User: The target is a radical SAM protein.

Target sequence: MTNKDIYVIIQSSINGDGLYYPAISIYFSGCDKVHKCFNCHNPEMQQLNYGFKTNTHSLIKDIEQILASWLNIYPTVAICYVGGEALAKWNRVATLEISKYFKEAYKEQIKNIFYSWRYLEDLQEIKKYIKYMDLGVLGEFKQELFQENHIPASSNQYIYDFKNNKKIKDIIKEEY

Starting binder: MKLTREEVLEFAMNMSQPEAQEKFKERYGDEAFEKLAAIVQKVYGTDEDEPIEELAAFLEGLR

Here is the predicted structure of the unmutated complex.
Amino acid sequence: MTNKDIYVIIQSSINGDGLYYPAISIYFSGCDKVHKCFNCHNPEMQQLNYGFKTNTHSLIKDIEQILASWLNIYPTVAICYVGGEALAKWNRVATLEISKYFKEAYKEQIKNIFYSWRYLEDLQEIKKYIKYMDLGVLGEFKQELFQENHIPASSNQYIYDFKNNKKIKDIIKEEY
Amino acid sequence: MKLTREEVLEFAMNMSQPEAQEKFKERYGDEAFEKLAAIVQKVYGTDEDEPIEELAAFLEGLR
Repeated sequence: MTNKDIYVIIQSSINGDGLYYPAISIYFSGCDKVHKCFNCHNPEMQQLNYGFKTNTHSLIKDIEQILASWLNIYPTVAICYVGGEALAKWNRVATLEISKYFKEAYKEQIKNIFYSWRYLEDLQEIKKYIKYMDLGVLGEFKQELFQENHIPASSNQYIYDFKNNKKIKDIIKEEY
Repeated sequence: MKLTREEVLEFAMNMSQPEAQEKFKERYGDEAFEKLAAIVQKVYGTDEDEPIEELAAFLEGLR
């Protein structure tokens, strides 16, 4: 583990980033899409030094404290790689190291889920960094294609299952 | 003047920031920025050195 310095925010949610699972989310600072999405969901996370400065070793320990408690309640917990862009050129090594650690140490007790502006085609040259990912929410948010109560939020985006190599259907949230 | 690999990568990283993009546009114009953006996006998309070398050549040509 290179123990690389990174800027992140950690959040947890039951009905959020984790798709089907309660989630511990890592919001990475900075995005490596030059022409940013209009109406980005996390505009402050585009800053390179937003969040808290930490390292991969300390971050894993912080997540494990939360995970130890949650695994007493939930059979599976998602570790989510979100924020600006978890696969940004300056974040991708940390994303690989953290996802490798949690998949190897926890096996099926965790699901690694990442969000990226990249479509599947855009991942080919950097696919080593997603080796330990279970699911990905791929594509930039597009306001003009917004889908109320859908995950992903816009119809150009999709959920990809890397274990079975296929797109899976959107998750429909019930408001009522 | 020759740019090091590390200087080119640091430049590419900083170009993710809106303030840096606007300063570039003010100095070199929108057309130059669009050429830069295409190369920088390639640098972000791979670990290979070819886009980094392309960016270095572009930047060295701006004088």

All structures and outcomes here are computed predictions, with no binding measurements behind them.

The first trial is S16T, in the binder's first helix, where S16 hydrogen bonds through its backbone to target K36. What happens?

Expert: Predicted binding is much weaker, and the variant has no reliable placement on the target. Threonine's extra methyl may be hard to accommodate in these surroundings. The starting design remains the reference, the best so far.

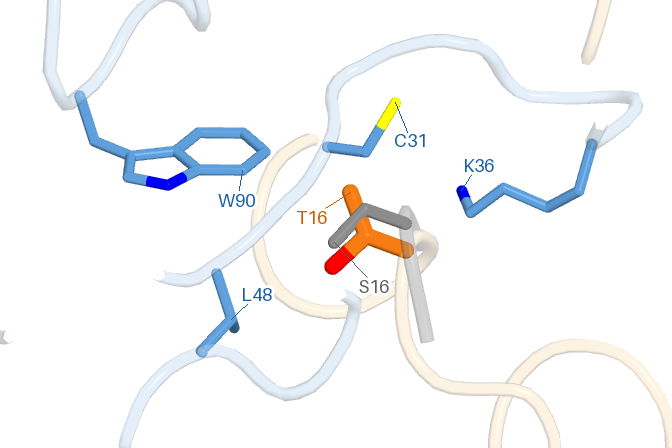
S16T overlaid on the reference pose near target K36 and W90, with the old side chain gray, the new one orange and target residues blue. The close-ups each come from a single predicted structure, whose polar contacts are dashed; the description keeps to bonds found in a majority of the models.

User: Next come Y44A and D47S. Y44, in helix 3, rests against target D32, V34 and W90, and its backbone bonds to R92. Loop residue D47 forms salt bridges with target R92 and K128 and hydrogen bonds to Y129.

Expert: The pair is predicted to destabilize the complex greatly, leaving the binding mode uncertain. Losing either the ring or the negative charge could be responsible.

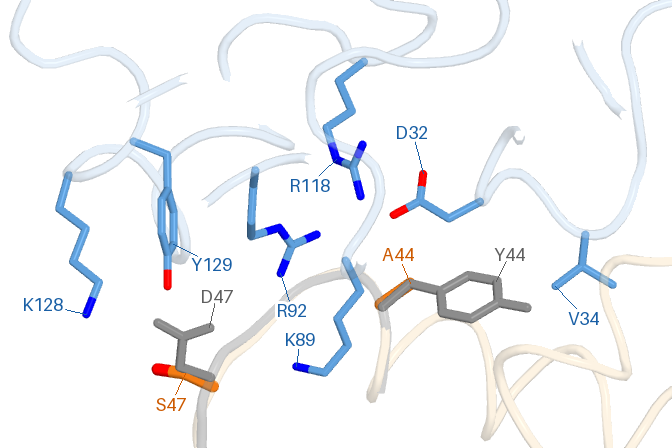
Y44A and D47S overlaid on the reference pose, with target D32, V34, R92 and K128.

User: What about A38K with D47E? A38 has no lasting target contact, while D47 holds those salt bridges.

Expert: Predicted binding is far weaker, with no clear docking. Glutamate keeps the charge but may reach too far, though the added lysine could equally be the cause.

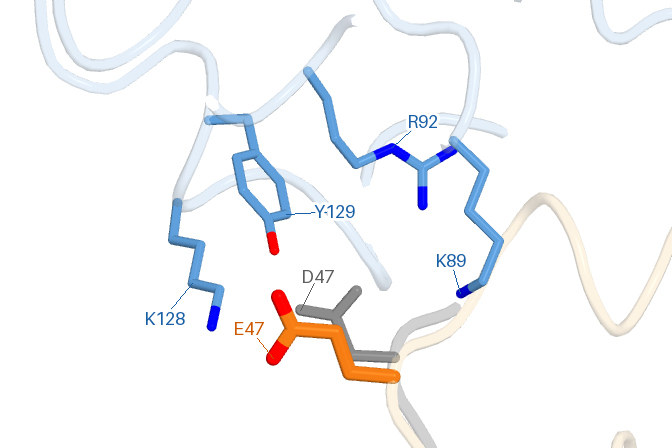
D47E overlaid on the reference pose, with target R92, K128 and Y129.

User: F33, in helix 3, only grazes target V34 and H35. What does F33V do?

Expert: Predicted binding is essentially unchanged, so the reference stays. V33 makes no regular contact. Binder E34 loses its hydrogen bond to target H35, while binder T46 gains one to target E125. The ring seems to contribute little.

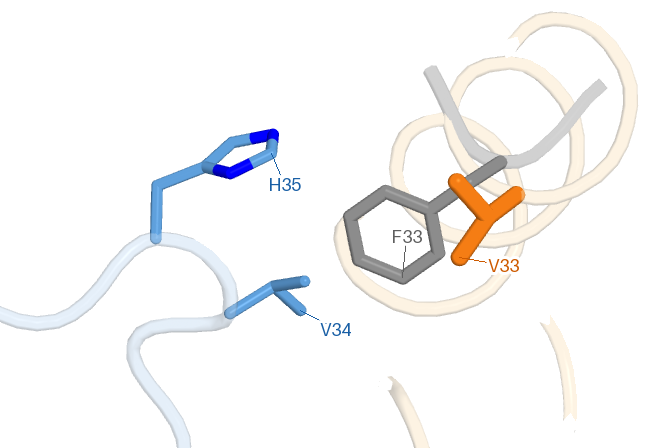
F33V beside target V34 and H35.

User: And Y44H, replacing the tyrosine that lies against target D32, V34 and W90?

Expert: This change is predicted to stabilize the complex, and the variant becomes the reference. H44 gives up V34 and W90 but stays against D32 and hydrogen bonds to its backbone. Its own backbone now bonds to target R118 as well as R92, and binder T46 gains a bond to target E125. A smaller ring with polar nitrogens probably suits this charged patch.

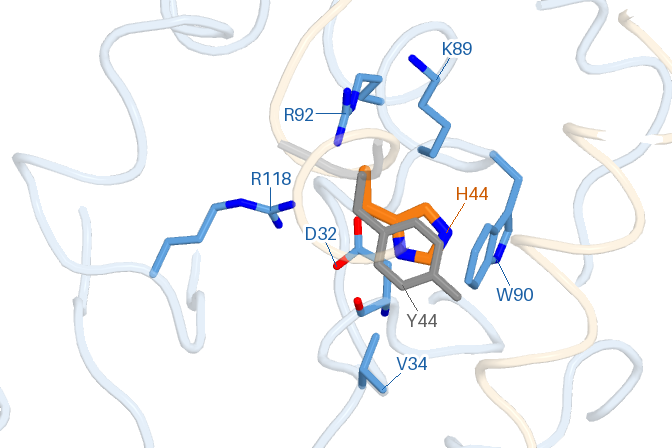
Y44H among target D32, V34, W90, R92 and R118.

User: Now F33L with D47V. F33 brushes target V34 and H35, and D47 pairs with target R92 and K128.

Expert: Predicted binding becomes much weaker, and no dependable pose emerges. Valine cannot form salt bridges, and position 33 tolerated an earlier change, so D47V is the likelier cause, although it is not isolated.

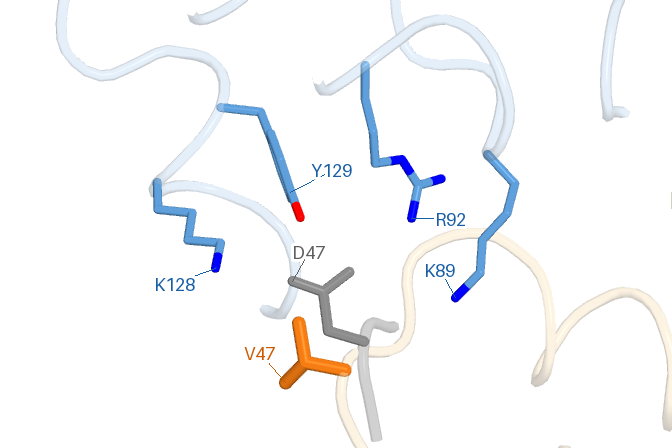
D47V overlaid on the reference pose, with target R92, K128 and Y129.

User: How do E34R and T46K fare? Binder E34 hydrogen bonds to target H35. T46, in the loop, bonds to target E125 and, through its backbone, to K89.

Expert: They are predicted to destabilize the complex severely, and the binder's position is unresolved. Both add long, positive side chains, which may fit poorly at a site already rich in lysine and arginine.

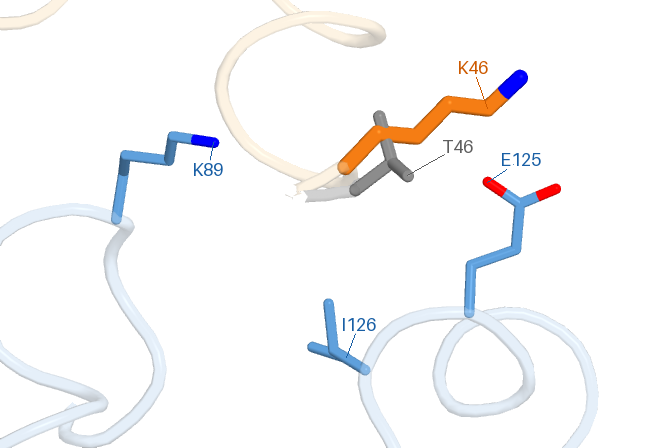
T46K overlaid on the reference pose, with target K89, E125 and I126.

User: What of R5Q with S16D, both in helix 1? R5 just skims target M1, and S16 has its backbone bond to target K36.

Expert: Predicted binding is far weaker. Q5 makes no persistent contact, while D16 keeps the K36 bond and presses against target D32. Repulsion between the aspartates is a plausible reason, but R5Q may contribute.

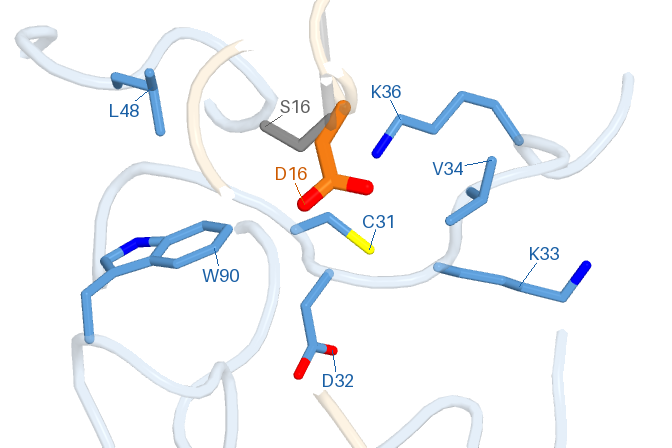
S16D near target D32, K36 and W90.

User: The next trial combines M13K and S16T. M13, in helix 1, lies against target L48 and W90, and S16 bonds to target K36.

Expert: Predicted binding is stronger, making this the reference, with H44 retained. K13 still touches L48 and W90, probably using its hydrocarbon stem. T16 trades the K36 bond for packing against target D32 and W90. S16T alone was strongly unfavorable in the starting design, so its effect seems to depend on K13, H44 or both. Neither new change can take sole credit.

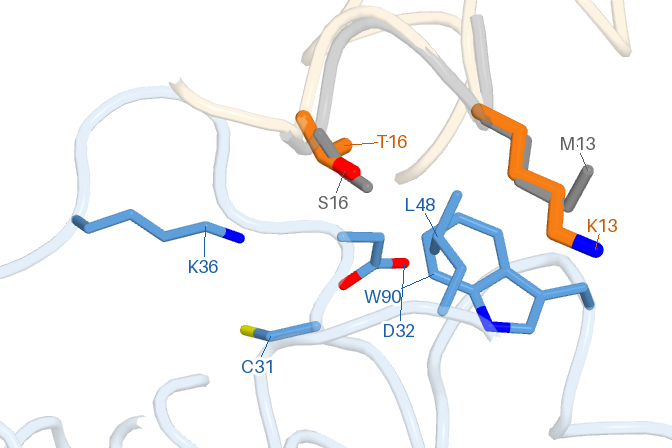
M13K and S16T with target D32, K36, L48 and W90.

User: K23, in helix 2, has no sustained contact with the target. What happens with K23E?

Expert: The change is predicted to destabilize the complex. E23 makes no regular contact either, so the contacts do not explain it. Reversing the charge might affect the binder's fold or its longer-range electrostatics.

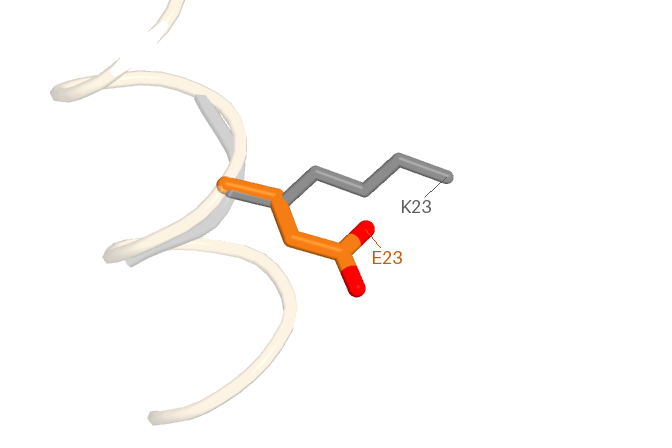
K23E, with no target residue near enough to draw.

User: Then Q41E with G45E, in helix 3? Q41 hydrogen bonds to the backbone of target D32 and V34 and packs against V34 and W117. G45 lightly touches target R118, E125 and I126.

Expert: Predicted binding is weaker. E41 keeps only the V34 packing, and E45 grazes E125 and I126. Binder A37 loses touch with target H35, and binder T46 loses its E125 bond. Glutamate lacks glutamine's hydrogen bond donor, and both new acids lie near acidic target residues, so either change could hurt.

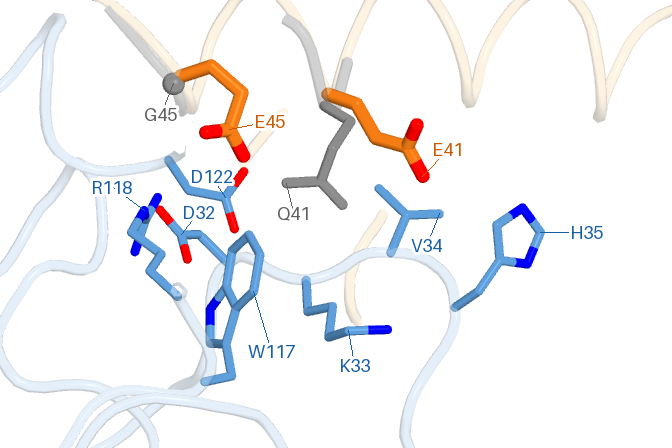
Q41E and G45E near target D32, V34, W117 and R118.

User: What about T16Y with Q41I? T16 sits against target D32 and W90, and Q41 bonds to the target backbone at D32 and V34.

Expert: Together they are predicted to destabilize the complex sharply, with no trustworthy arrangement found. Tyrosine may be too bulky at 16, and isoleucine cannot supply the amide's hydrogen bonds.

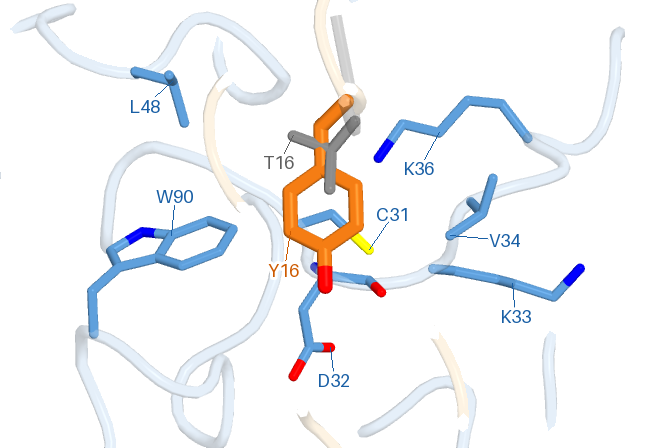
T16Y overlaid on the reference pose, with target D32, K36 and W90.

User: Consider K13R with F33N. K13 rests on target L48 and W90, and F33 is at the fringe of target V34 and H35.

Expert: Predicted binding is weaker. R13 keeps its packing and adds a hydrogen bond to target N49, while N33 has no lasting contact. However, binder E34 and A37 lose their contacts with the target's V34–H35 stretch. Asparagine, which favors helices poorly, may unsettle helix 3, but the changes cannot be separated.

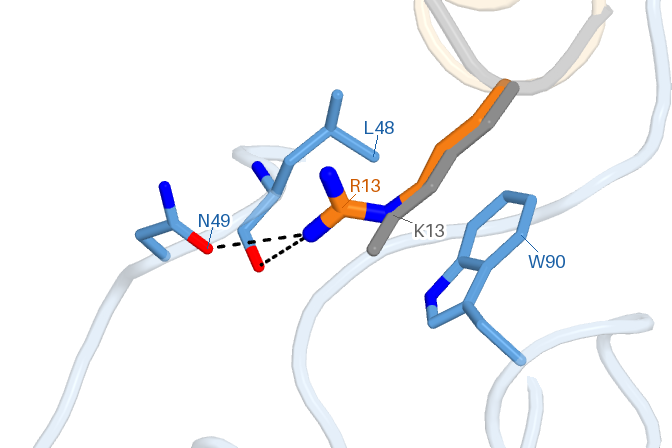
K13R with target L48, N49 and W90.

User: And K13Y with A37L? K13 contacts target L48 and W90, and A37, in helix 3, sits against target V34 and H35.

Expert: Here predicted binding is much weaker, and the docking is uncertain. Both changes add bulk where the proteins already meet, so crowding at either position could explain it.

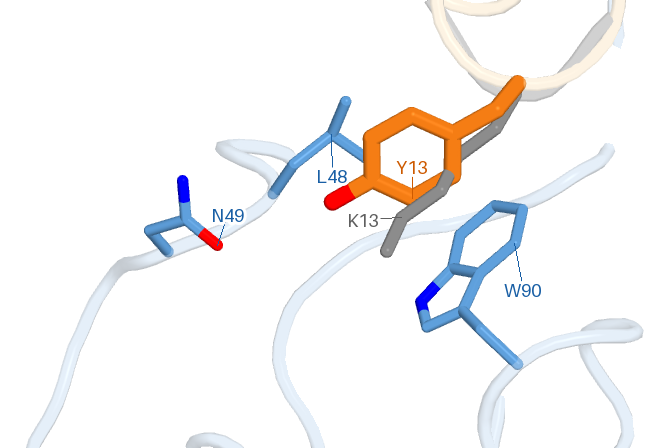
K13Y with target L48, N49 and W90.

User: What does Q41L do alone, replacing the glutamine that bonds to the backbone of target D32 and V34 and packs against V34 and W117?

Expert: It is predicted to destabilize the complex. L41 retains only the W117 contact. Binder F33 settles against target V34, while binder A37 loses target H35. This single change suggests that the amide's hydrogen bonds matter, consistent with the glutamate and isoleucine variants.

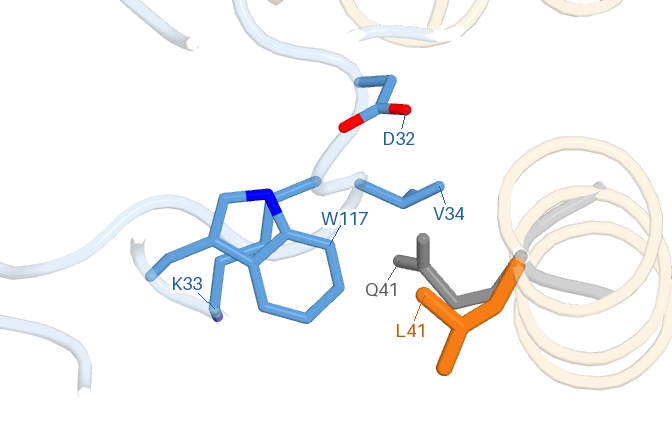
Q41L with target D32, V34 and W117.

User: D30, in helix 3, makes no consistent target contact. How does D30E fare?

Expert: Predicted binding stays about the same, as does the reference. E30 also stays clear of the target, and the charge is preserved, which probably explains the tolerance.

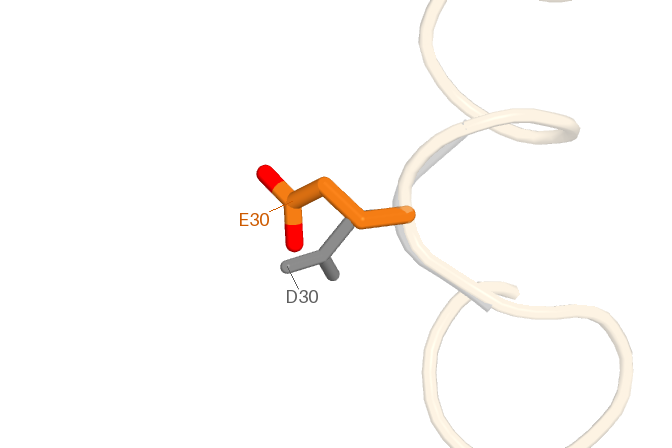
D30E, with no target residue in drawing range.

User: And L36A, at another helix 3 position without a regular target contact?

Expert: It is predicted to leave the complex about as stable, and is not carried forward. A36 makes no steady contact. Binder F33 gains packing with target H35, while binder A37 loses H35 and Q41 loses its packing on target V34. These shifts apparently have little net effect.

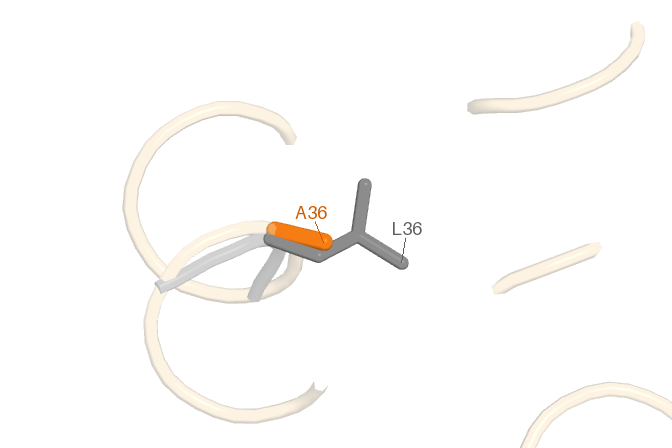
L36A, with no target residue close enough to show.

User: Which design is best overall, and what does this target want?

Expert: The best carries M13K, S16T and Y44H. Its predicted binding is much stronger than the starting design's, and its interface is modelled with confidence.

Final binder: MKLTREEVLEFAKNMTQPEAQEKFKERYGDEAFEKLAAIVQKVHGTDEDEPIEELAAFLEGLR

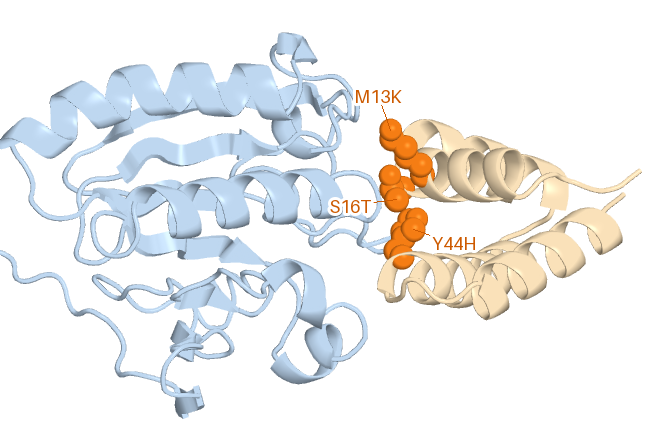
The final complex, with the target pale blue, the binder pale orange and the changed side chains as orange spheres.

The predictions favor a binder that meets the target's D32–H35 loop with hydrogen bonds and close packing. That means an amide at binder position 41, a compact polar ring at 44, and probably a small residue at 37. Binder Q21 and V40 also contact target V34, and Q17 contacts target Q46 and L48, though these positions are untested.

Around target L48, W90 and D32, the predictions favor binder K13 and T16 together, in a design containing H44. In the binder's loop, they favor keeping T46 beside target E125 and D47 facing target R92, K128 and Y129. Every D47 replacement fares far worse, though always alongside another change.

They disfavor leucine at binder position 41 and glutamate at 23. Paired changes also suggest avoiding acids at 16, 41 and 45, added bulk at 13, 16 and 37, and positive charges at 34 and 46. Positions 30, 33 and 36 have some latitude, accepting glutamate, valine and alanine respectively with little change in predicted binding.